# Reshaping a minibinder against a streptococcal GHKL domain

The target is a GHKL domain-containing protein from Streptococcus. The site considered here combines loops, a stretch of helix and a strand.

Target sequence: MINIKDEAVKGVLASKILEAQGQSITVHLEVSDVFEVSRMELLDFITVLSIFLDNAIEASLDSSTKQVNVALISGETKVVIVENTIAQESINTVGIFKLGHSSKGEGRGIGLSTVREILGKYPNCSLSTQSKDYRFKQTLKIEDVV

Starting minibinder: MSEMEIIREFREEAQEVLPEIRDESKDPEERKEAQELLDKLNSLSDEELEANNQEYADMDDAMFNYQKRKRN

Here is the predicted structure of the unmutated complex.
């Protein structure tokens, strides 16, 4: 965490890691270099990060392997990766972004819909979703140039 | 709305948007991906598309990222 410059980002990560550990979830955090939020409002970034982490924690509880991996990668393109284990080979994504449907119950799909509403303000951001091999992964990329 | 109705509405949107990405994006890799996704969309029945969650997610993400950039 020493490489994360924004105190609010450190605070969110620390809080979510403690929450996960309290539920016997293994959390791996990787920060490859000095990480600072730029070209995205800090409150929006924290909201998105919080949603990613909440979804990851909730979904991993259903899996036999309870693991959440977080990567903050610095560069001209900043990359945020949140990956978690899931109980099924993959998660049904059809309803998550359109209707708020969730394999775990109400609320989680709405959170991802909120992520897309926030990111709609940022042409320099991109979002990818991958679910396979009993994993679910959200990748946020924040570019210095549009 | 059933999942199949969602899939049909999604296919209609993707048939409009993916060709636009292929033809209009300034990013050569985005244009290439859009053609690959369009080929996949055209090769899958509605039932197969519903069953292939990753293909759906790839198409949906590609459209979201493109449309967001275009409108900003």
């Amino acid at each position: 965490m020493i490489n994360i410059k924004d105190e609010a980002v450190k605070g969110v990560l620390a809080s979510k890691i403690l929450e996960a550990q309290g539920q016997s979830i293994t959390v791996h955090l990787e920060v490859s270099d000095v990480f600072e939020v730029s070209r995205m409002e800090l409150l929006d970034f924290i909201t998105v990060l919080s949603i990613f982490l909440d979804n990851a924690i909730e979904a991993s509880l259903d899996s036999s392997t309870k693991q959440v991996n977080v990567a903050l990668i610095s560069g001209e393109t900043k990359v945020v990766i949140v990956e978690n284990t899931i109980a099924q080979e993959s998660i049904n994504t059809v309803g998550i972004f359109k209707l708020g449907h969730s394999s775990k119950g109400e609320g989680r799909g709405i959170g991802l819909s909120t992520v897309r509403e926030i990111l709609g303000k940022y042409p320099n951001c991109s979002l990818s979703t991958q679910s396979k091999d009993y994993r679910f992964k959200q990748t946020l990329k924040i570019e210095d140039v549009v | 709305m059933s999942e199949m109705e969602i899939i049909r509405e999604f296919r209609e949107e993707a048939q409009e948007v993916l060709p636009e990405i292929r033809d209009e994006s300034k990013d050569p890799e985005e244009r290439k991906e859009a053609q690959e996704l369009l080929d996949k969309l055209n090769s899958l029945s509605d039932e197969e598309l519903e069953a292939n969650n990753q293909e759906y997610a790839d198409m949906d993400d590609a459209m979201f990222n493109y449309q967001k950039r275009k409108r900003n």

The binder has 72 residues, so every higher residue number below belongs to the target. All structures and outcomes are computed rather than measured, and real binding may differ. Each mutant is made from the best design so far, called the baseline, and compared with it.

## K68L

Leucine replaces K68 in helix 4 of the starting design, which cannot be placed reliably on the target. With K68L in place, the binder is predicted to far outperform the baseline. L68 rests against target L119 and G120, a nonpolar patch that probably suits leucine better than charged lysine. This mutant becomes the baseline.

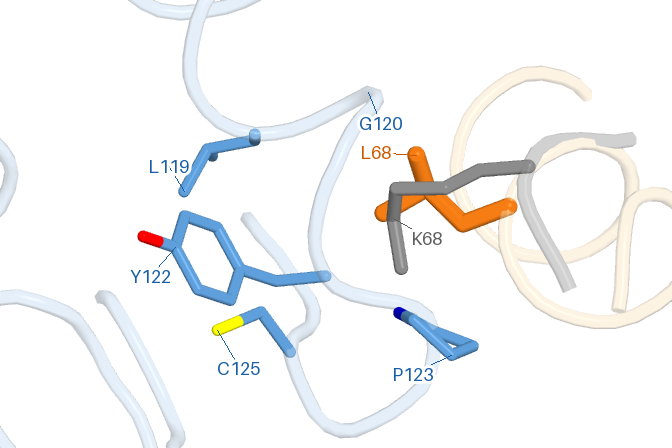
K68L beside target L119 and G120, with the old side chain gray, the new one orange and target residues blue. Dashes in these pictures mark polar contacts in a single prediction; some don't hold up in repeat predictions, and the text doesn't count them.

## I6Q

I6, in helix 1, lies against target V94 and K98. The predicted outcome of introducing glutamine is a wash. Q6 keeps V94 but loses K98, suggesting that the latter contact is dispensable. The baseline stands.

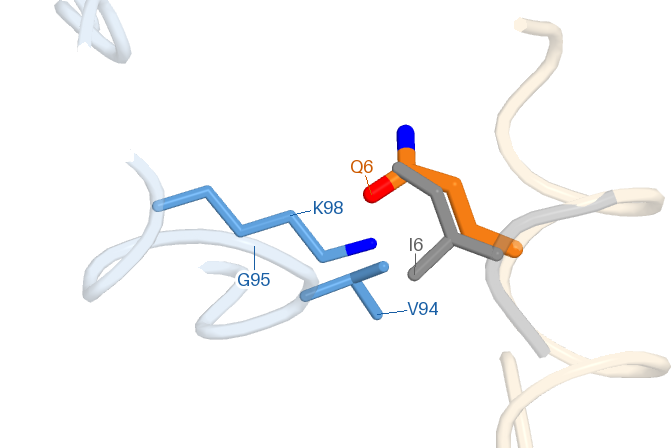
I6Q with target V94, G95 and K98.

## Q54E and R69E

Both replacements put glutamate in helix 4. Q54 hydrogen-bonds to the backbone of target T129 and S131 and touches Q130, while R69 grazes P123. This mutant is expected to bind about as well as the baseline. E54 trades its strand contacts for packing against K132, and E69 still grazes P123. Neither replacement is kept.

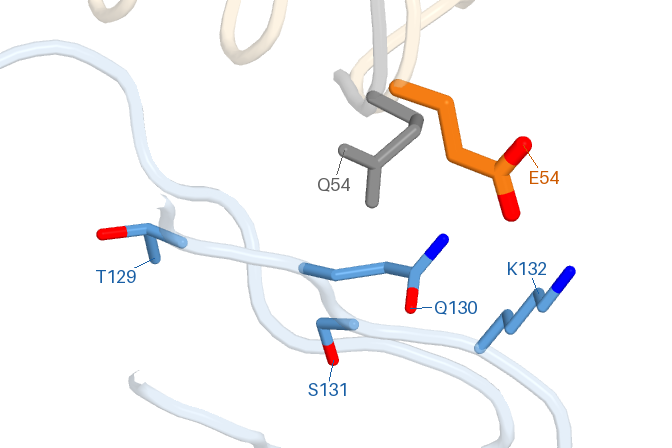
Q54E with target T129 through K132.

## N72Q

The binder's last residue, N72, sits in a loop against target P123. Upon its replacement with glutamine, the complex is predicted to form more readily. Q72 also touches P123, and binder D61 loses a hydrogen bond to T129, so the contacts do not explain the gain. N72Q joins the baseline.

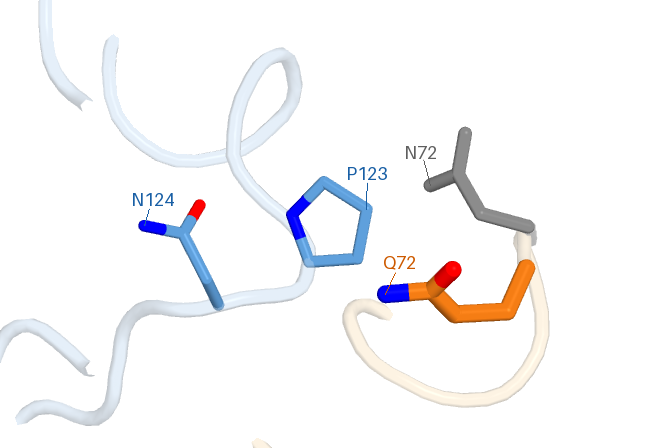
N72Q with target P123 and N124.

## D60S and L68K

In helix 4, D60 forms a salt bridge with target R116, and L68 covers L119 and G120. For predicted binding, replacing them with serine and lysine is detrimental. S60 hydrogen-bonds to R116, while K68 keeps G120, leaves L119 and bonds to the backbone of Y122 and C125. These bonds apparently cannot make up for the lost charge pairing and nonpolar packing, although the two effects are not separated here.

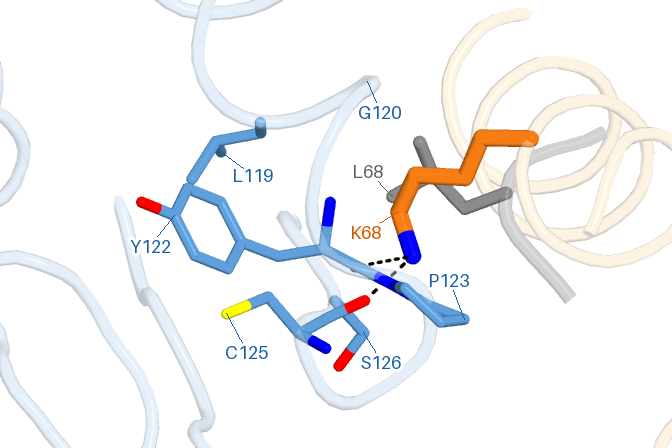
L68K with target L119, G120, Y122 and C125.

## E3L and E50F

E3, in helix 1, hydrogen-bonds to target N92 and touches V94, whereas E50, in helix 3, makes no lasting contact. With both hydrophobic replacements in place, the binder is predicted to underperform the baseline. L3 only brushes V94 and H101, while F50 settles against N92 and V94 and makes a backbone hydrogen bond to N92. Either replacement could be responsible.

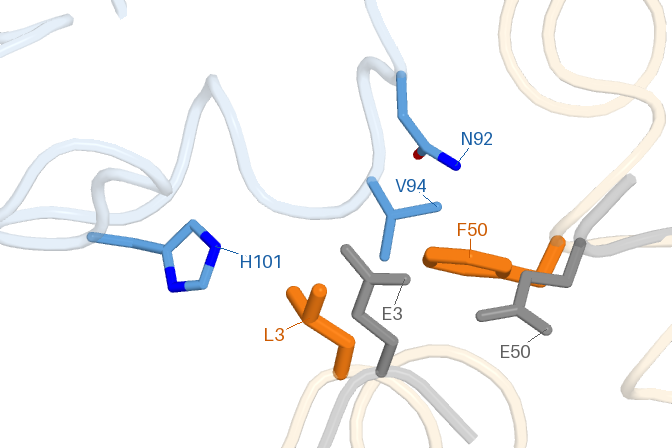
E3L and E50F with target N92, V94 and H101.

## I6F

Phenylalanine replaces I6, the neighbor of target V94 and K98. The mutant is expected to be a far weaker binder than the baseline. F6 retains both contacts and adds F97, while binder N53 exchanges a hydrogen bond to T93 for one to the I91 backbone. The bulky ring may disturb how the binder sits on this loop.

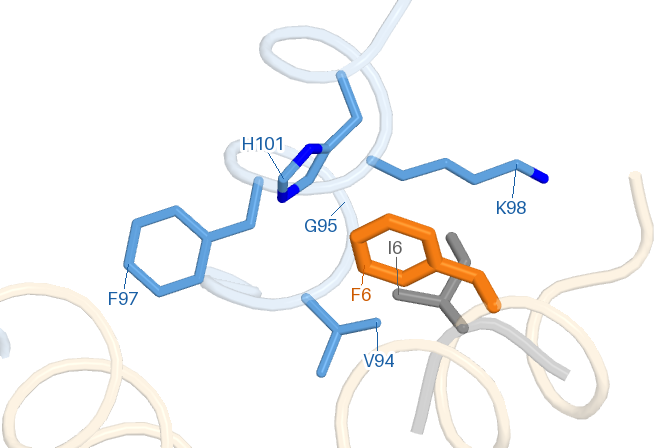
I6F with target V94, F97 and K98.

## Q54S

Serine shortens Q54, which reaches the target strand from T129 to S131. Upon this replacement, the modelled complex forms about as readily. S54 has no persistent target contact, so the hydrogen bonds of glutamine appear to contribute little. The baseline keeps Q54.

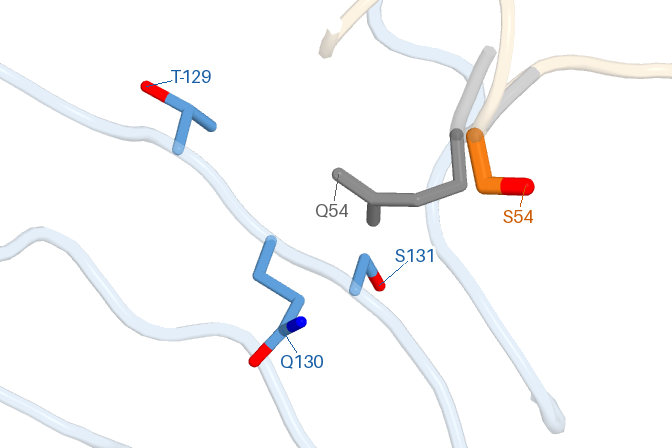
Q54S with target T129, Q130 and S131.

## E3L

Leucine now replaces E3, the partner of target N92 and V94, with no accompanying change. As far as predicted binding goes, E3L is detrimental. L3 touches V94 but cannot hydrogen-bond through its side chain, and binder E50 takes up a bond to N92. A polar or acidic residue seems to suit position 3 better.

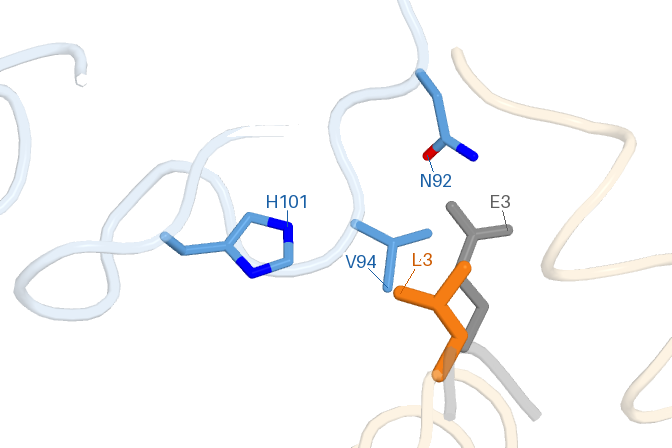
E3L with target N92, V94 and H101.

## E50F

Here the sole replacement is at E50, which has no regular partner on the target. With E50F in place, the binder is predicted to match the baseline. F50 lies against N92 and V94 as E3 loses both, so new packing may offset the lost contacts. This points to E3L as the liability in the earlier pair. E50F is not kept.

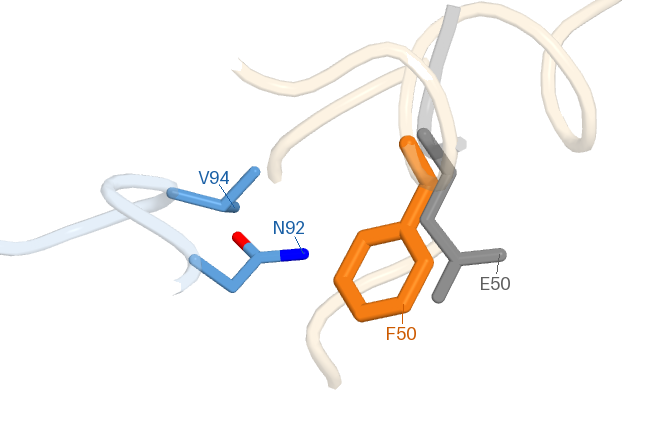
E50F with target N92 and V94.

## F10L and L68K

F10, in helix 1, makes no sustained target contact, while L68 rests on target L119 and G120. The computed outcome of replacing both is a large loss. The binder no longer has a reliable placement. Lysine at 68 probably contributes, but the D60S and L68K mutant still docked, so F10L may add damage, perhaps within the binder's own fold.

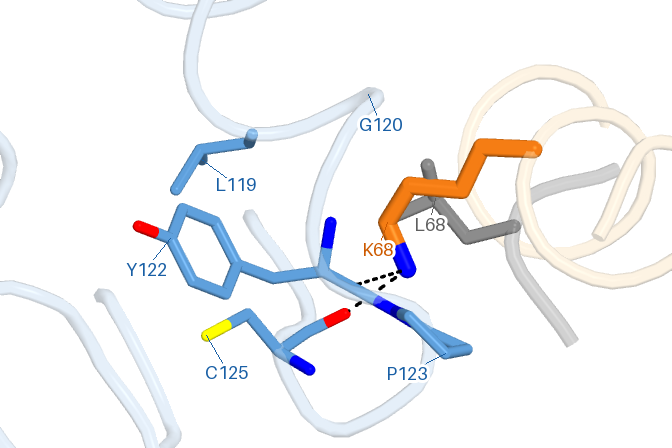
L68K with target L119, G120 and P123.

## D60S

Serine alone replaces D60, the salt-bridge partner of target R116. This mutant is predicted to be a weaker binder than the baseline. S60 hydrogen-bonds to R116 and touches F97, but these neutral contacts seem a poor substitute for a carboxylate facing arginine.

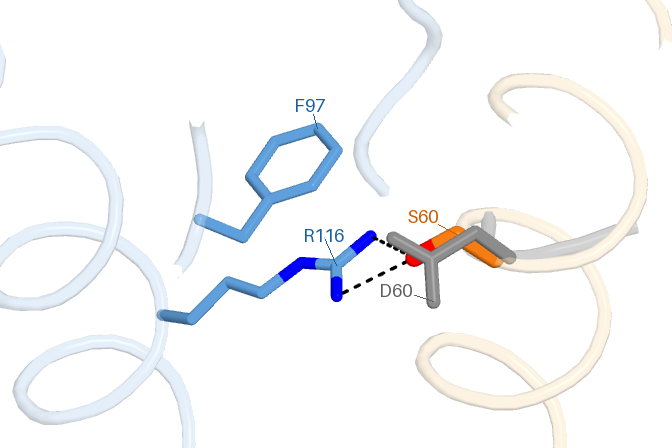
D60S with target F97 and R116.

## D61N

D61, in helix 4, also forms a salt bridge with target R116, besides touching S128 and hydrogen-bonding to the T129 backbone. Upon replacement with asparagine, the complex is expected to form less readily. N61 keeps both strand contacts but loses the salt bridge. Because the side chains are similar in shape, charge is the likely cause.

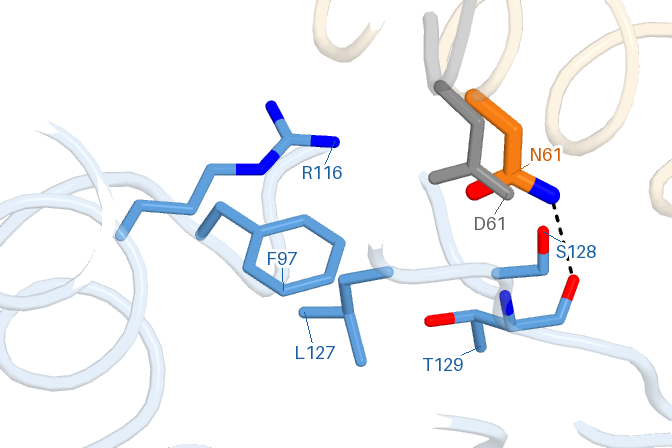
D61N with target R116, S128 and T129.

## D61Y

Tyrosine takes the place of D61 between target R116, S128 and T129. For modelled binding, the replacement is severely detrimental. No dependable complex emerges, so new contacts cannot be assigned. Tyrosine removes the charge and probably also crowds the strand.

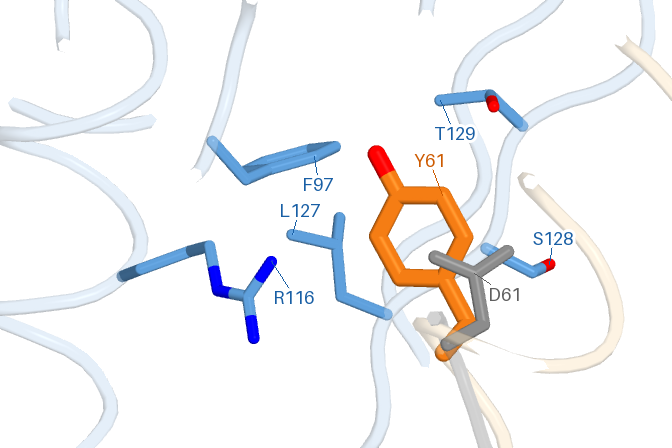
D61Y with target R116, S128 and T129.

## D60N

Asparagine replaces D60, which pairs with target R116. With D60N in place, the binder is predicted to underperform the baseline. N60 touches F97 and no longer engages R116. Together with D60S, this suggests that position 60 needs its negative charge. Both aspartates stay.

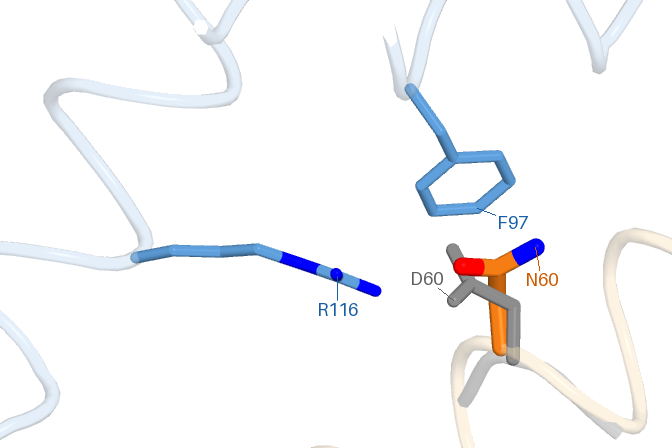
D60N with target F97 and R116.

## E3D and R69N

Aspartate replaces E3, which contacts target N92 and V94, and asparagine replaces R69, which skims P123 and S126. The predicted outcome relative to the baseline is a gain. D3 keeps both contacts and adds a hydrogen bond to H101, while N69 bonds to the backbone of P123 and C125. Binder I6 also gains H101, and L68 gains Y122 and P123. Shorter side chains may allow a closer fit, though neither replacement can be credited alone. Both enter the baseline.

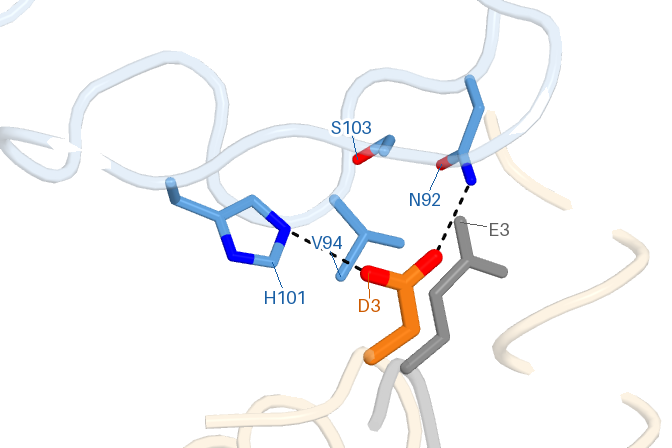
E3D with target N92, V94 and H101.

## F64Y

Tyrosine adds a hydroxyl to F64, which lies in helix 4 against target R116 and L119. The mutant is expected to be about as effective a binder as the baseline. Y64 still touches R116 and bonds to its backbone but loses L119, apparently an even exchange. F64 stays.

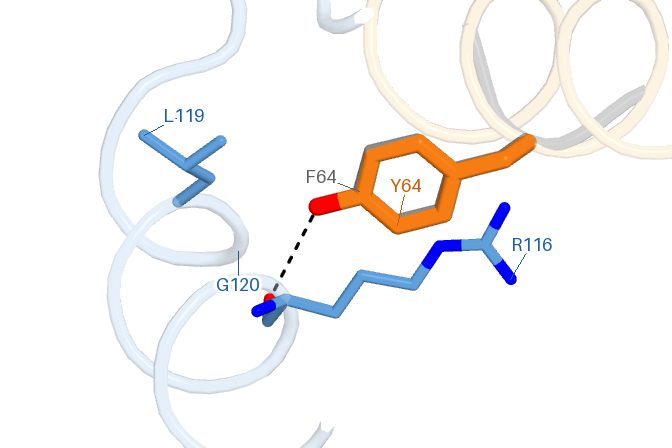
F64Y with target R116, L119 and G120.

## What the target wants from a binder

The best design carries E3D, K68L, R69N and N72Q. It has a confidently modelled interface and is predicted to bind far better than the starting design.

Final sequence: MSDMEIIREFREEAQEVLPEIRDESKDPEERKEAQELLDKLNSLSDEELEANNQEYADMDDAMFNYQLNKRQ

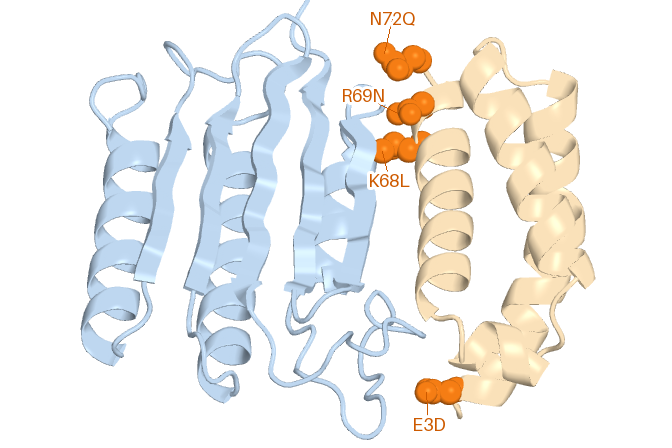
The final complex, with the target pale blue, the binder pale orange and side chains that differ from the start as orange spheres.

The predictions favor an interface built chiefly on binder helix 4, with leucine at 68 against target L119 and G120, and aspartates at 60 and 61 facing target R116. Near target P123, they favor glutamine at 72 and asparagine at 69, the latter tested only alongside D3. On the target's N92 to H101 loop, they favor an acidic residue at binder position 3 and a medium-sized one at 6.

Positions 50 and 54 tolerate the replacements tried, and 64 accepts either phenylalanine or tyrosine. The predictions argue against neutralizing either helix 4 aspartate at 60 or 61, returning lysine to 68, putting leucine at 3, or placing an aromatic ring at 6 or 61.